Client: How does a helical minibinder grip a site made of strands and loops, where small nonpolar side chains mix with hydroxyls and charges? The target is a thioesterase domain-containing protein from Bacillota.

Target sequence: MDAHWLEYIRRKFTDTPFFRFLGTTVVDLTVGGAVLSLPVTGDLLNTYGTCHGGVLAALADMSMGIALRTLKVRVVTVELAVNYLQPVFPGTTLAASGRAVYQGHRLIMAETEIKCAGDLVAKGKGTFIVTGPDSEEPDRGPGAPGEHDAEQNSSSTRNPGA

Starting binder, 88 residues: MLEESVELARLLYDKGPDPSAEEIESAAAEIRSKGRDPRYVRQVLRSYLDVLEFAAASAASEGSSPEAEERKRIIEGNRRRIEELLRR

Predicted structure:
Amino acid sequence: MDAHWLEYIRRKFTDTPFFRFLGTTVVDLTVGGAVLSLPVTGDLLNTYGTCHGGVLAALADMSMGIALRTLKVRVVTVELAVNYLQPVFPGTTLAASGRAVYQGHRLIMAETEIKCAGDLVAKGKGTFIVTGPDSEEPDRGPGAPGEHDAEQNSSSTRNPGA
Amino acid sequence: MLEESVELARLLYDKGPDPSAEEIESAAAEIRSKGRDPRYVRQVLRSYLDVLEFAAASAASEGSSPEAEERKRIIEGNRRRIEELLRR
Repeated sequence: MDAHWLEYIRRKFTDTPFFRFLGTTVVDLTVGGAVLSLPVTGDLLNTYGTCHGGVLAALADMSMGIALRTLKVRVVTVELAVNYLQPVFPGTTLAASGRAVYQGHRLIMAETEIKCAGDLVAKGKGTFIVTGPDSEEPDRGPGAPGEHDAEQNSSSTRNPGA
Repeated sequence: MLEESVELARLLYDKGPDPSAEEIESAAAEIRSKGRDPRYVRQVLRSYLDVLEFAAASAASEGSSPEAEERKRIIEGNRRRIEELLRR
């Protein structure tokens, strides 16, 4: 059961546009834990030429949030705190380990560590609110899979409607 | 060159922390063969150690089932193997 859920979570986040945009990889999942990697490319730099603090914060939030999703709950971040300990240079790869550290009824606290080449470069913590149970049911938001009108694209031409 | 670093990293990181010894050696050999800058090659391997260390800690917290112990043993073996490769 847990192995199936963990694989579902891994695939779900791998398909997220934000993950693809940052170049993040889900390297490992356990119940209550997640390990991510993120290569630091030139597009991720601040004006000083090091990894942007916002990128490190996003990685921290994702590592903790995904760790909590392995617990079969939906969560939203209430607080994210990050301590930036060392600069991170381009051409390196970040590894982040997020873990649930306290699970109450509606609140879960998590922590994360981010390393680069053996050095601790950031630590994070977060408080999350449980918004409900999670399941493998398909997302049914706007434009949900199985759009009711899968009408064939019968364009007589690619009409420029404009 | 930074895009090359990303592609090299994927050759190993996409396998997770518990590939077989043969898979690790094959991925590392491919990374060294394709990498034009030895610094990036070493960076990729060294950063993978961080992944292995984190994964080992997580495996230990999963309890002591036979599967968990075997996975932990594989991860630790992979860590030693990457350390050996970095010394060459």

Consultant: It has to cover the nonpolar patches while giving polar groups partners in place of water. This one uses mainly helices 1 and 3. Every structure and effect on binding here is a computed prediction, not a measurement.

Client: In the first trial, is the binder swap D50->S likely to hurt the interaction?

Consultant: Yes, it is predicted to hurt badly. D50, on helix 3, lies against target K115 and hydrogen-bonds to the backbone of target A117 and G118. With serine, no reliable bound arrangement emerges, perhaps because a short hydroxyl cannot replace the carboxylate at that loop.

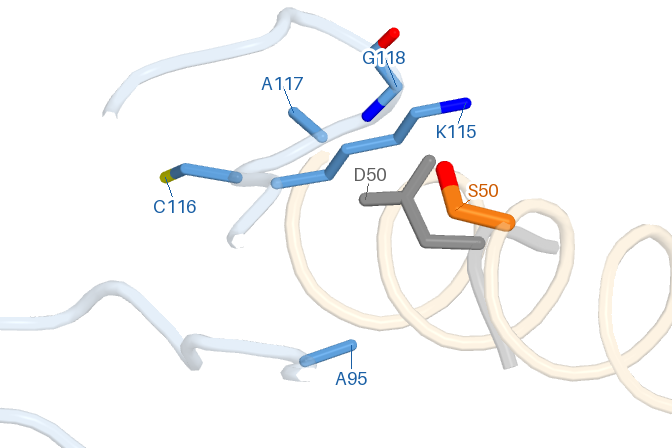
D50->S beside target K115, A117 and G118, with the old side chain gray, the new one orange and target residues blue. Only one of the repeated predictions is pictured each time, with dashes for its possible hydrogen bonds; the text goes by what most predictions agree on, which may be fewer bonds.

Client: True or false: S47->A with S58->R would outperform the current lead.

Consultant: False, the pair is predicted to fall far short. On helix 3, A47 still touches target T93 but loses serine's hydrogen bond to its backbone. R58 trades a bond to target R99 for bonds to target T30 and the V31 backbone. Either swap could be responsible.

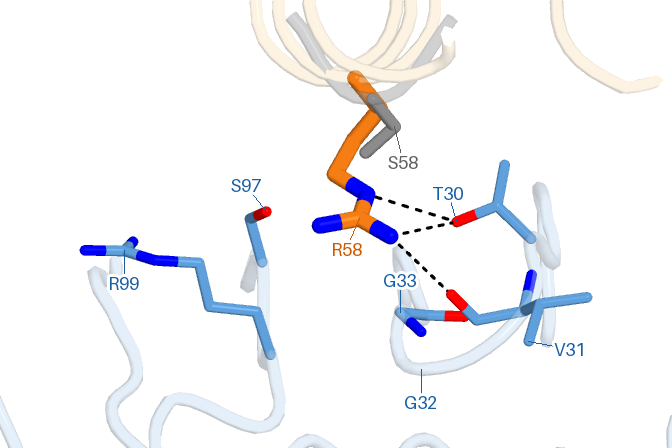
S58->R near target T30, V31 and R99.

Client: Where does F54->V land relative to the current lead?

Consultant: Far below it in predicted binding. The helix 3 ring spreads across target V35, A95, A96, S97, E113 and K115. Valine probably covers too little of these strands, and the binder's placement becomes uncertain.

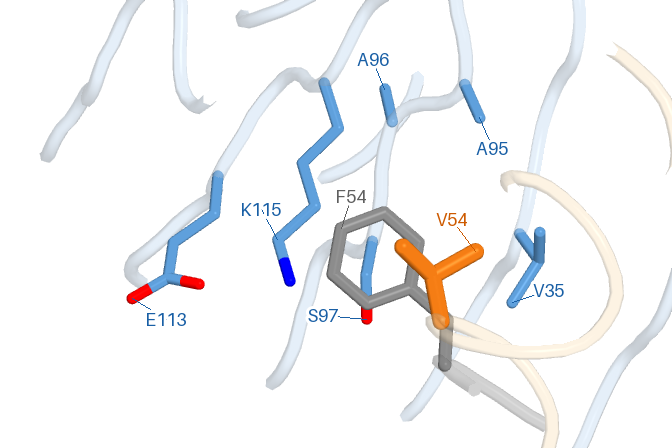
F54->V among target V35, A95, S97, E113 and K115.

Client: What would you anticipate from S47->V?

Consultant: A steep predicted decline, with no dependable docking. Valine removes the hydroxyl that bonds to target T93's backbone and adds a branch that may crowd it.

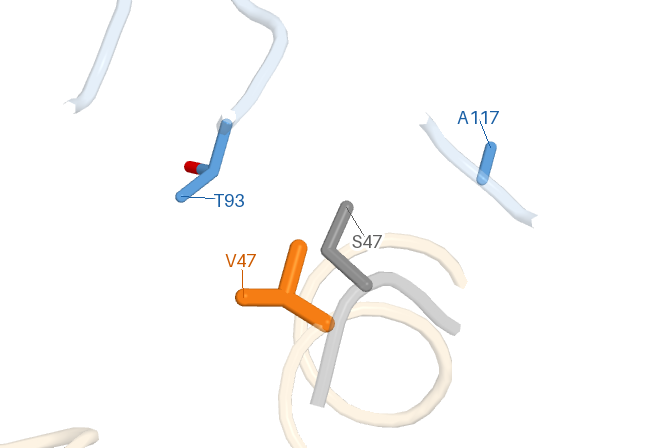
S47->V overlaid on the earlier pose, near target T93 and A117.

Client: Does V6->Y with Q43->T hold the target more firmly?

Consultant: No, less firmly, as modelled. On helix 1, Y6 keeps valine's contact with target P39 and also reaches G23. On helix 3, Q43 rests against target T92, whereas the shorter threonine only grazes G91 and T92. That may be the cost, but neither swap is tested alone.

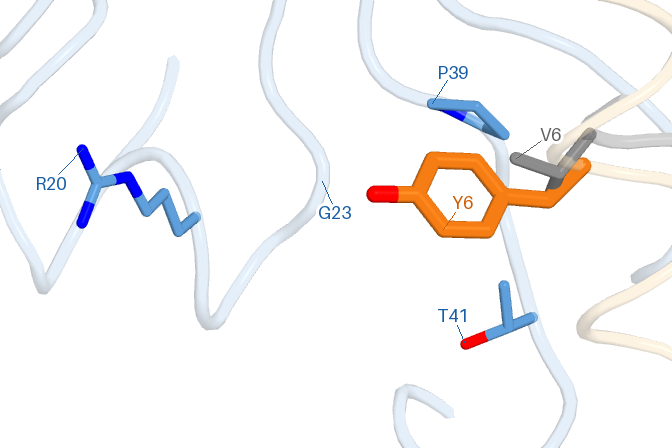
V6->Y near target G23 and P39.

Client: Were the binder to carry D50->S and V51->L, how would it fare?

Consultant: Likely far worse, with no trustworthy placement. V51, on helix 3, normally meets target V27 and V35. Since D50->S alone already does comparable damage, this says little about leucine.

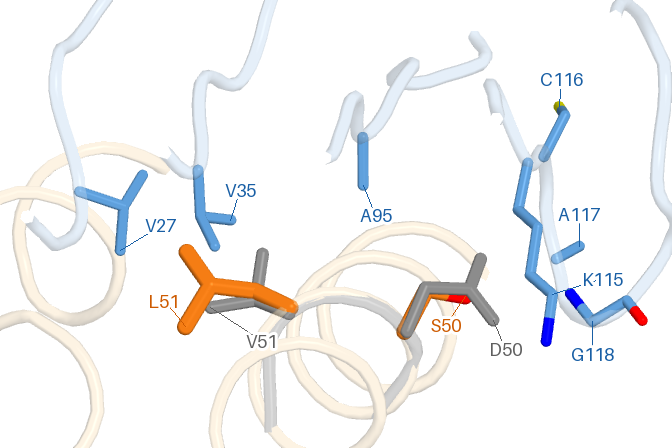
D50->S and V51->L overlaid on the earlier pose, near target V27, V35, K115, A117 and G118.

Client: Is E62->L likely to hurt?

Consultant: No, predicted binding stays about the same. E62, on helix 3, touches target T30, while leucine finds no lasting partner, so that contact seems dispensable. The swap is not kept.

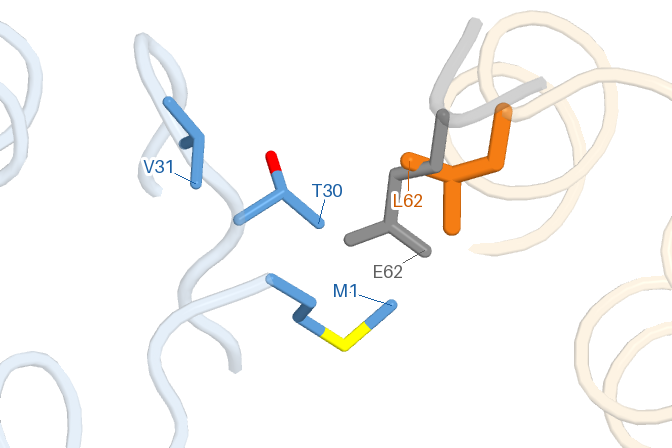
E62->L near target T30 and V31.

Client: True or false: A9->D with A55->Y would beat the current lead.

Consultant: False, it is expected to bind far worse. A9, on helix 1, brushes target T93, and A55, on helix 3, brushes target D28 and V35. The variant has no convincing pose. Added charge, added bulk or both could be at fault.

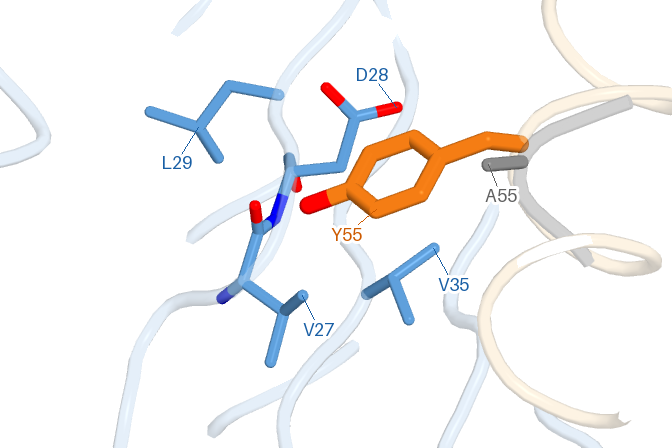
A55->Y overlaid on the earlier pose, near target D28 and V35.

Client: Where does S58->N land?

Consultant: Above the current lead in predicted binding. Asparagine preserves the hydrogen bond to target R99 and adds contact with target T30, while binder A55 settles against target D28. The slightly longer amide plausibly spans this polar patch better. This variant becomes the current lead.

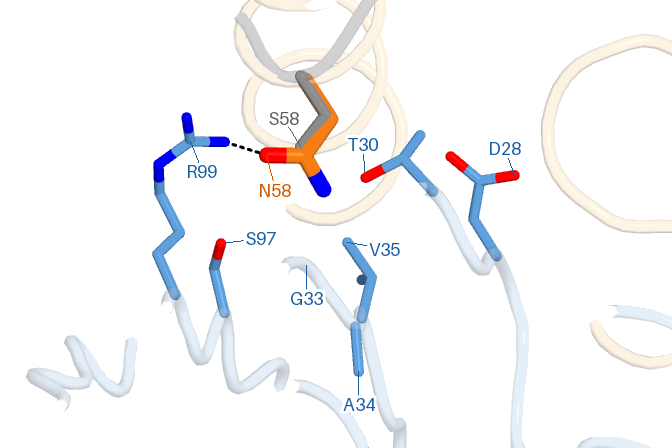
S58->N among target D28, T30 and R99.

Client: What would you expect from adding N78->H?

Consultant: A large predicted decline. Neither residue at this helix 4 position steadily touches the target, although binder Y40 loses contact with target G91. The contacts don't explain so large a drop.

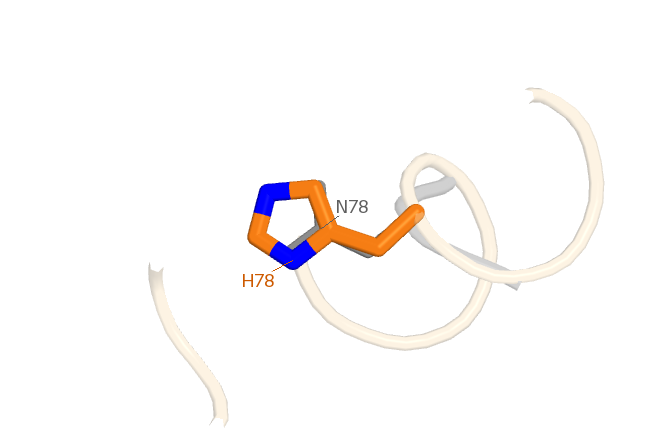
N78->H, with no target residue close enough to draw.

Client: Does E3->D with D50->Y leave the target more firmly bound?

Consultant: No, far less firmly by prediction, and the pose becomes unreliable. E3, on helix 1, has no stable contact to lose. Tyrosine replaces the compact carboxylate bonded to target A117 and G118, making it the likelier culprit given D50->S, though this trial doesn't isolate it.

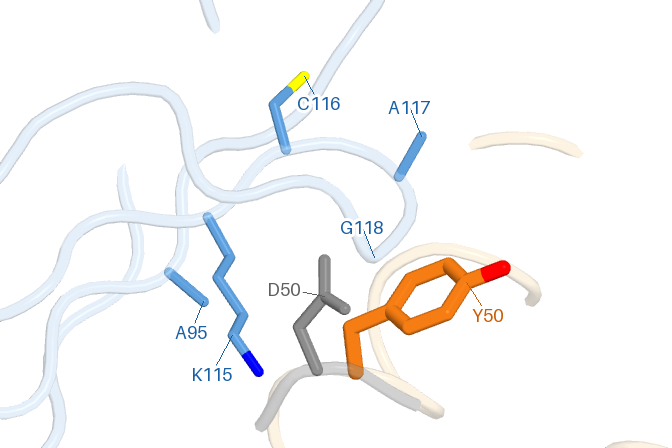
D50->Y beside target K115, A117 and G118.

Client: Were the binder to carry F54->T and E62->T, how would it fare?

Consultant: Likely far worse. T62 still touches target T30, but of the ring's target partners, T54 keeps only V35 and S97. Binder E53 also loses its salt bridge to target K115, and binder A55 its contact with target D28. F54->V suggests the missing ring is the main cause.

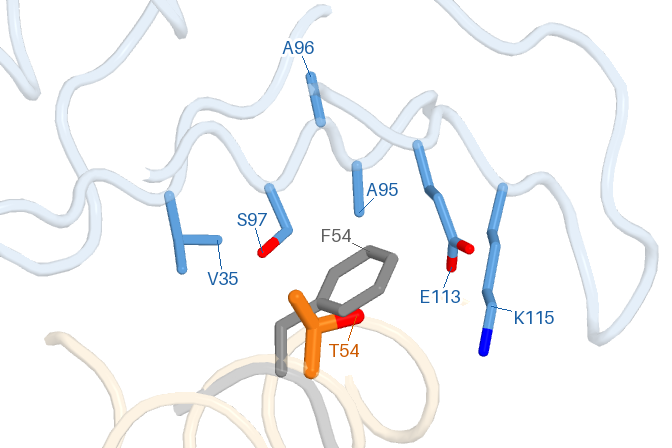
F54->T among target V35, A95, S97 and K115.

Client: Is A55->V likely to hurt?

Consultant: Yes, severely, according to the prediction. Valine keeps alanine's contact with target D28 and adds V35, yet binder Y40 comes away from target G91. The extra bulk may shift helix 3, so more local contact need not mean a better fit.

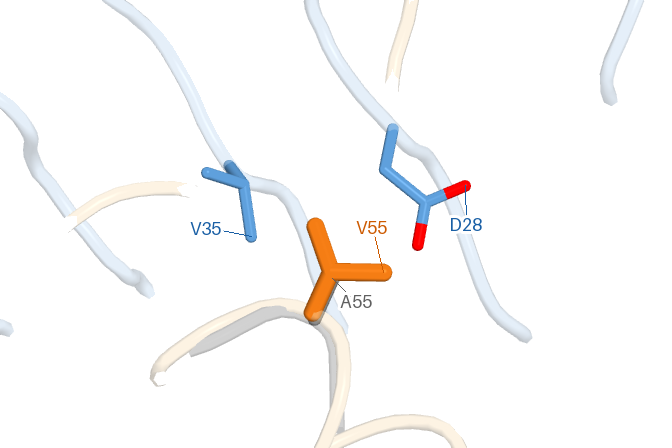
A55->V beside target D28 and V35.

Client: True or false: A55->D would outperform the current lead.

Consultant: False, its computed binding is far worse, with no clear placement. It would put a carboxylate where alanine meets target D28, inviting repulsion. Since neutral valine also fares badly, limited room may be the shared problem.

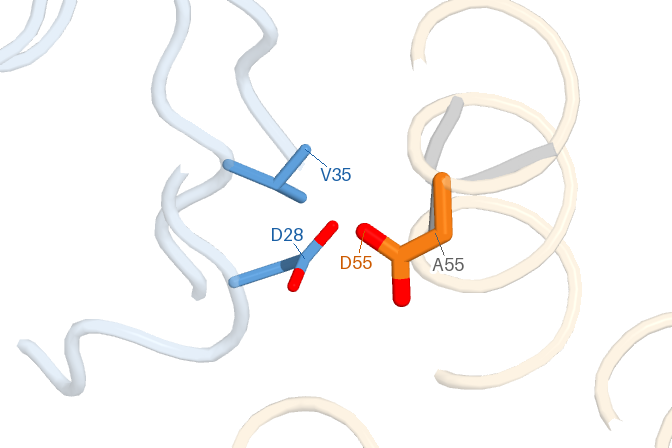
A55->D overlaid on the earlier pose, beside target D28 and V35.

Client: Where does E3->S land?

Consultant: On par, as modelled. Neither side chain holds on to the target. Binder R10 gains a hydrogen bond to target T24's backbone, while binder A55 loses contact with target D28. The current lead stays.

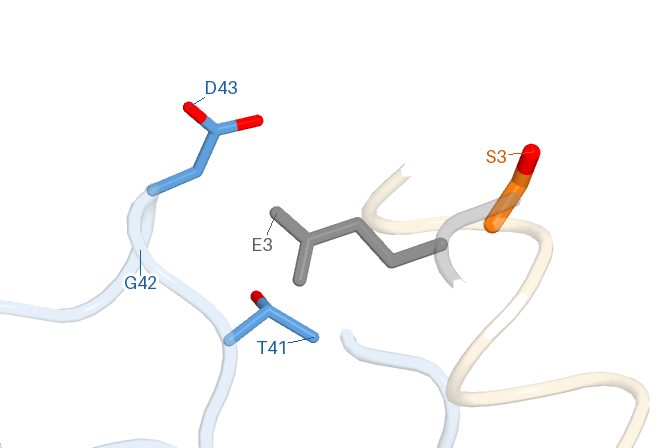
E3->S near target T41, G42 and D43.

Client: What would you anticipate from E3->D with Y13->L?

Consultant: A predicted improvement. Position 3 still has no steady target partner. Y13, on helix 1, lies against target V27, S37 and T93, which leucine only skims, but binder R10 gains a hydrogen bond to target G23's backbone. Helix 1 may seat differently, though neither swap can take sole credit. Both carry forward.

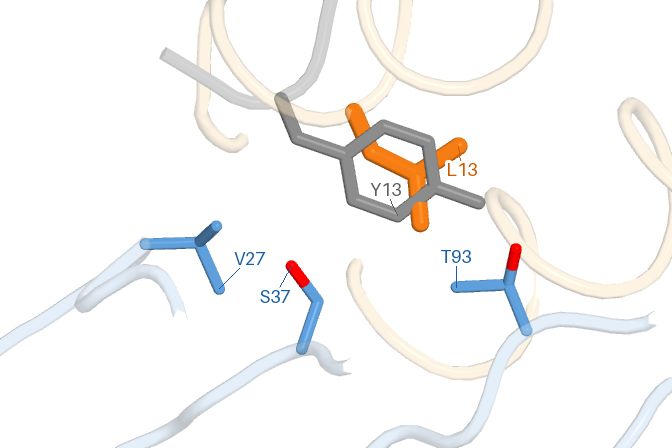
Y13->L near target V27, S37 and T93.

Client: Does D14->E hold the target more firmly than this new lead?

Consultant: No, less firmly, by prediction. D14, on helix 1, hydrogen-bonds to target T25, while glutamate has no lasting contact. Binder R10 loses its bonds to target G23 and T25, and binder N58 its bond to target D28, although binder L13 and V51 gain contact with target S37 and V35, respectively. The charge is unchanged, so the extra length probably upsets the geometry. D14 stays.

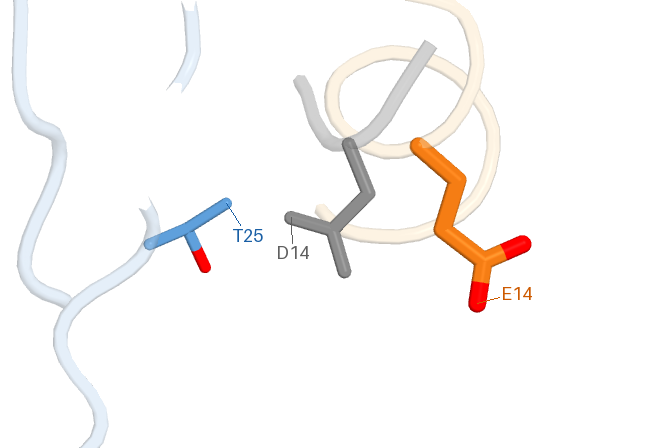
D14->E beside target T25.

Client: Which design is best overall?

Consultant: The one carrying E3->D, Y13->L and S58->N. It is predicted to bind far better than the start, with a confidently modelled interface.

Final sequence: MLDESVELARLLLDKGPDPSAEEIESAAAEIRSKGRDPRYVRQVLRSYLDVLEFAAANAASEGSSPEAEERKRIIEGNRRRIEELLRR

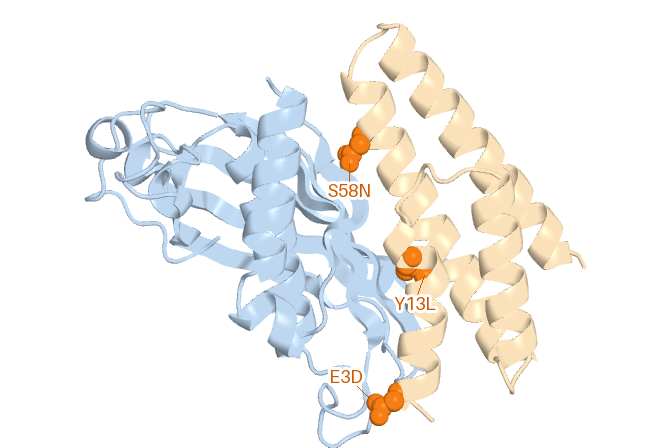
The final complex, with the target pale blue, the binder pale orange and side chains that differ from the start as orange spheres.

Client: So what does this target want from a binder?

Consultant: The predictions favor an interface centered on helix 3: a broad ring at F54 over the target's strands, a compact carboxylate at D50 for the backbone of target A117 and G118, and a small hydroxyl at S47 for that of target T93. They also favor a tiny A55 beside target D28, and an amide at N58 that reaches target D28, T30 and R99.

Around that core, binder R10 and D14 hydrogen-bond to target T25. Binder E53 and R71 form salt bridges with target K115 and D28, though no swap tests those two. Binder positions 3 and 62 look more tolerant.

The predictions argue against shrinking F54, enlarging A55, lengthening D14, replacing the polar groups of S47 and D50, or assuming that a residue without target contacts, such as N78, is free to change.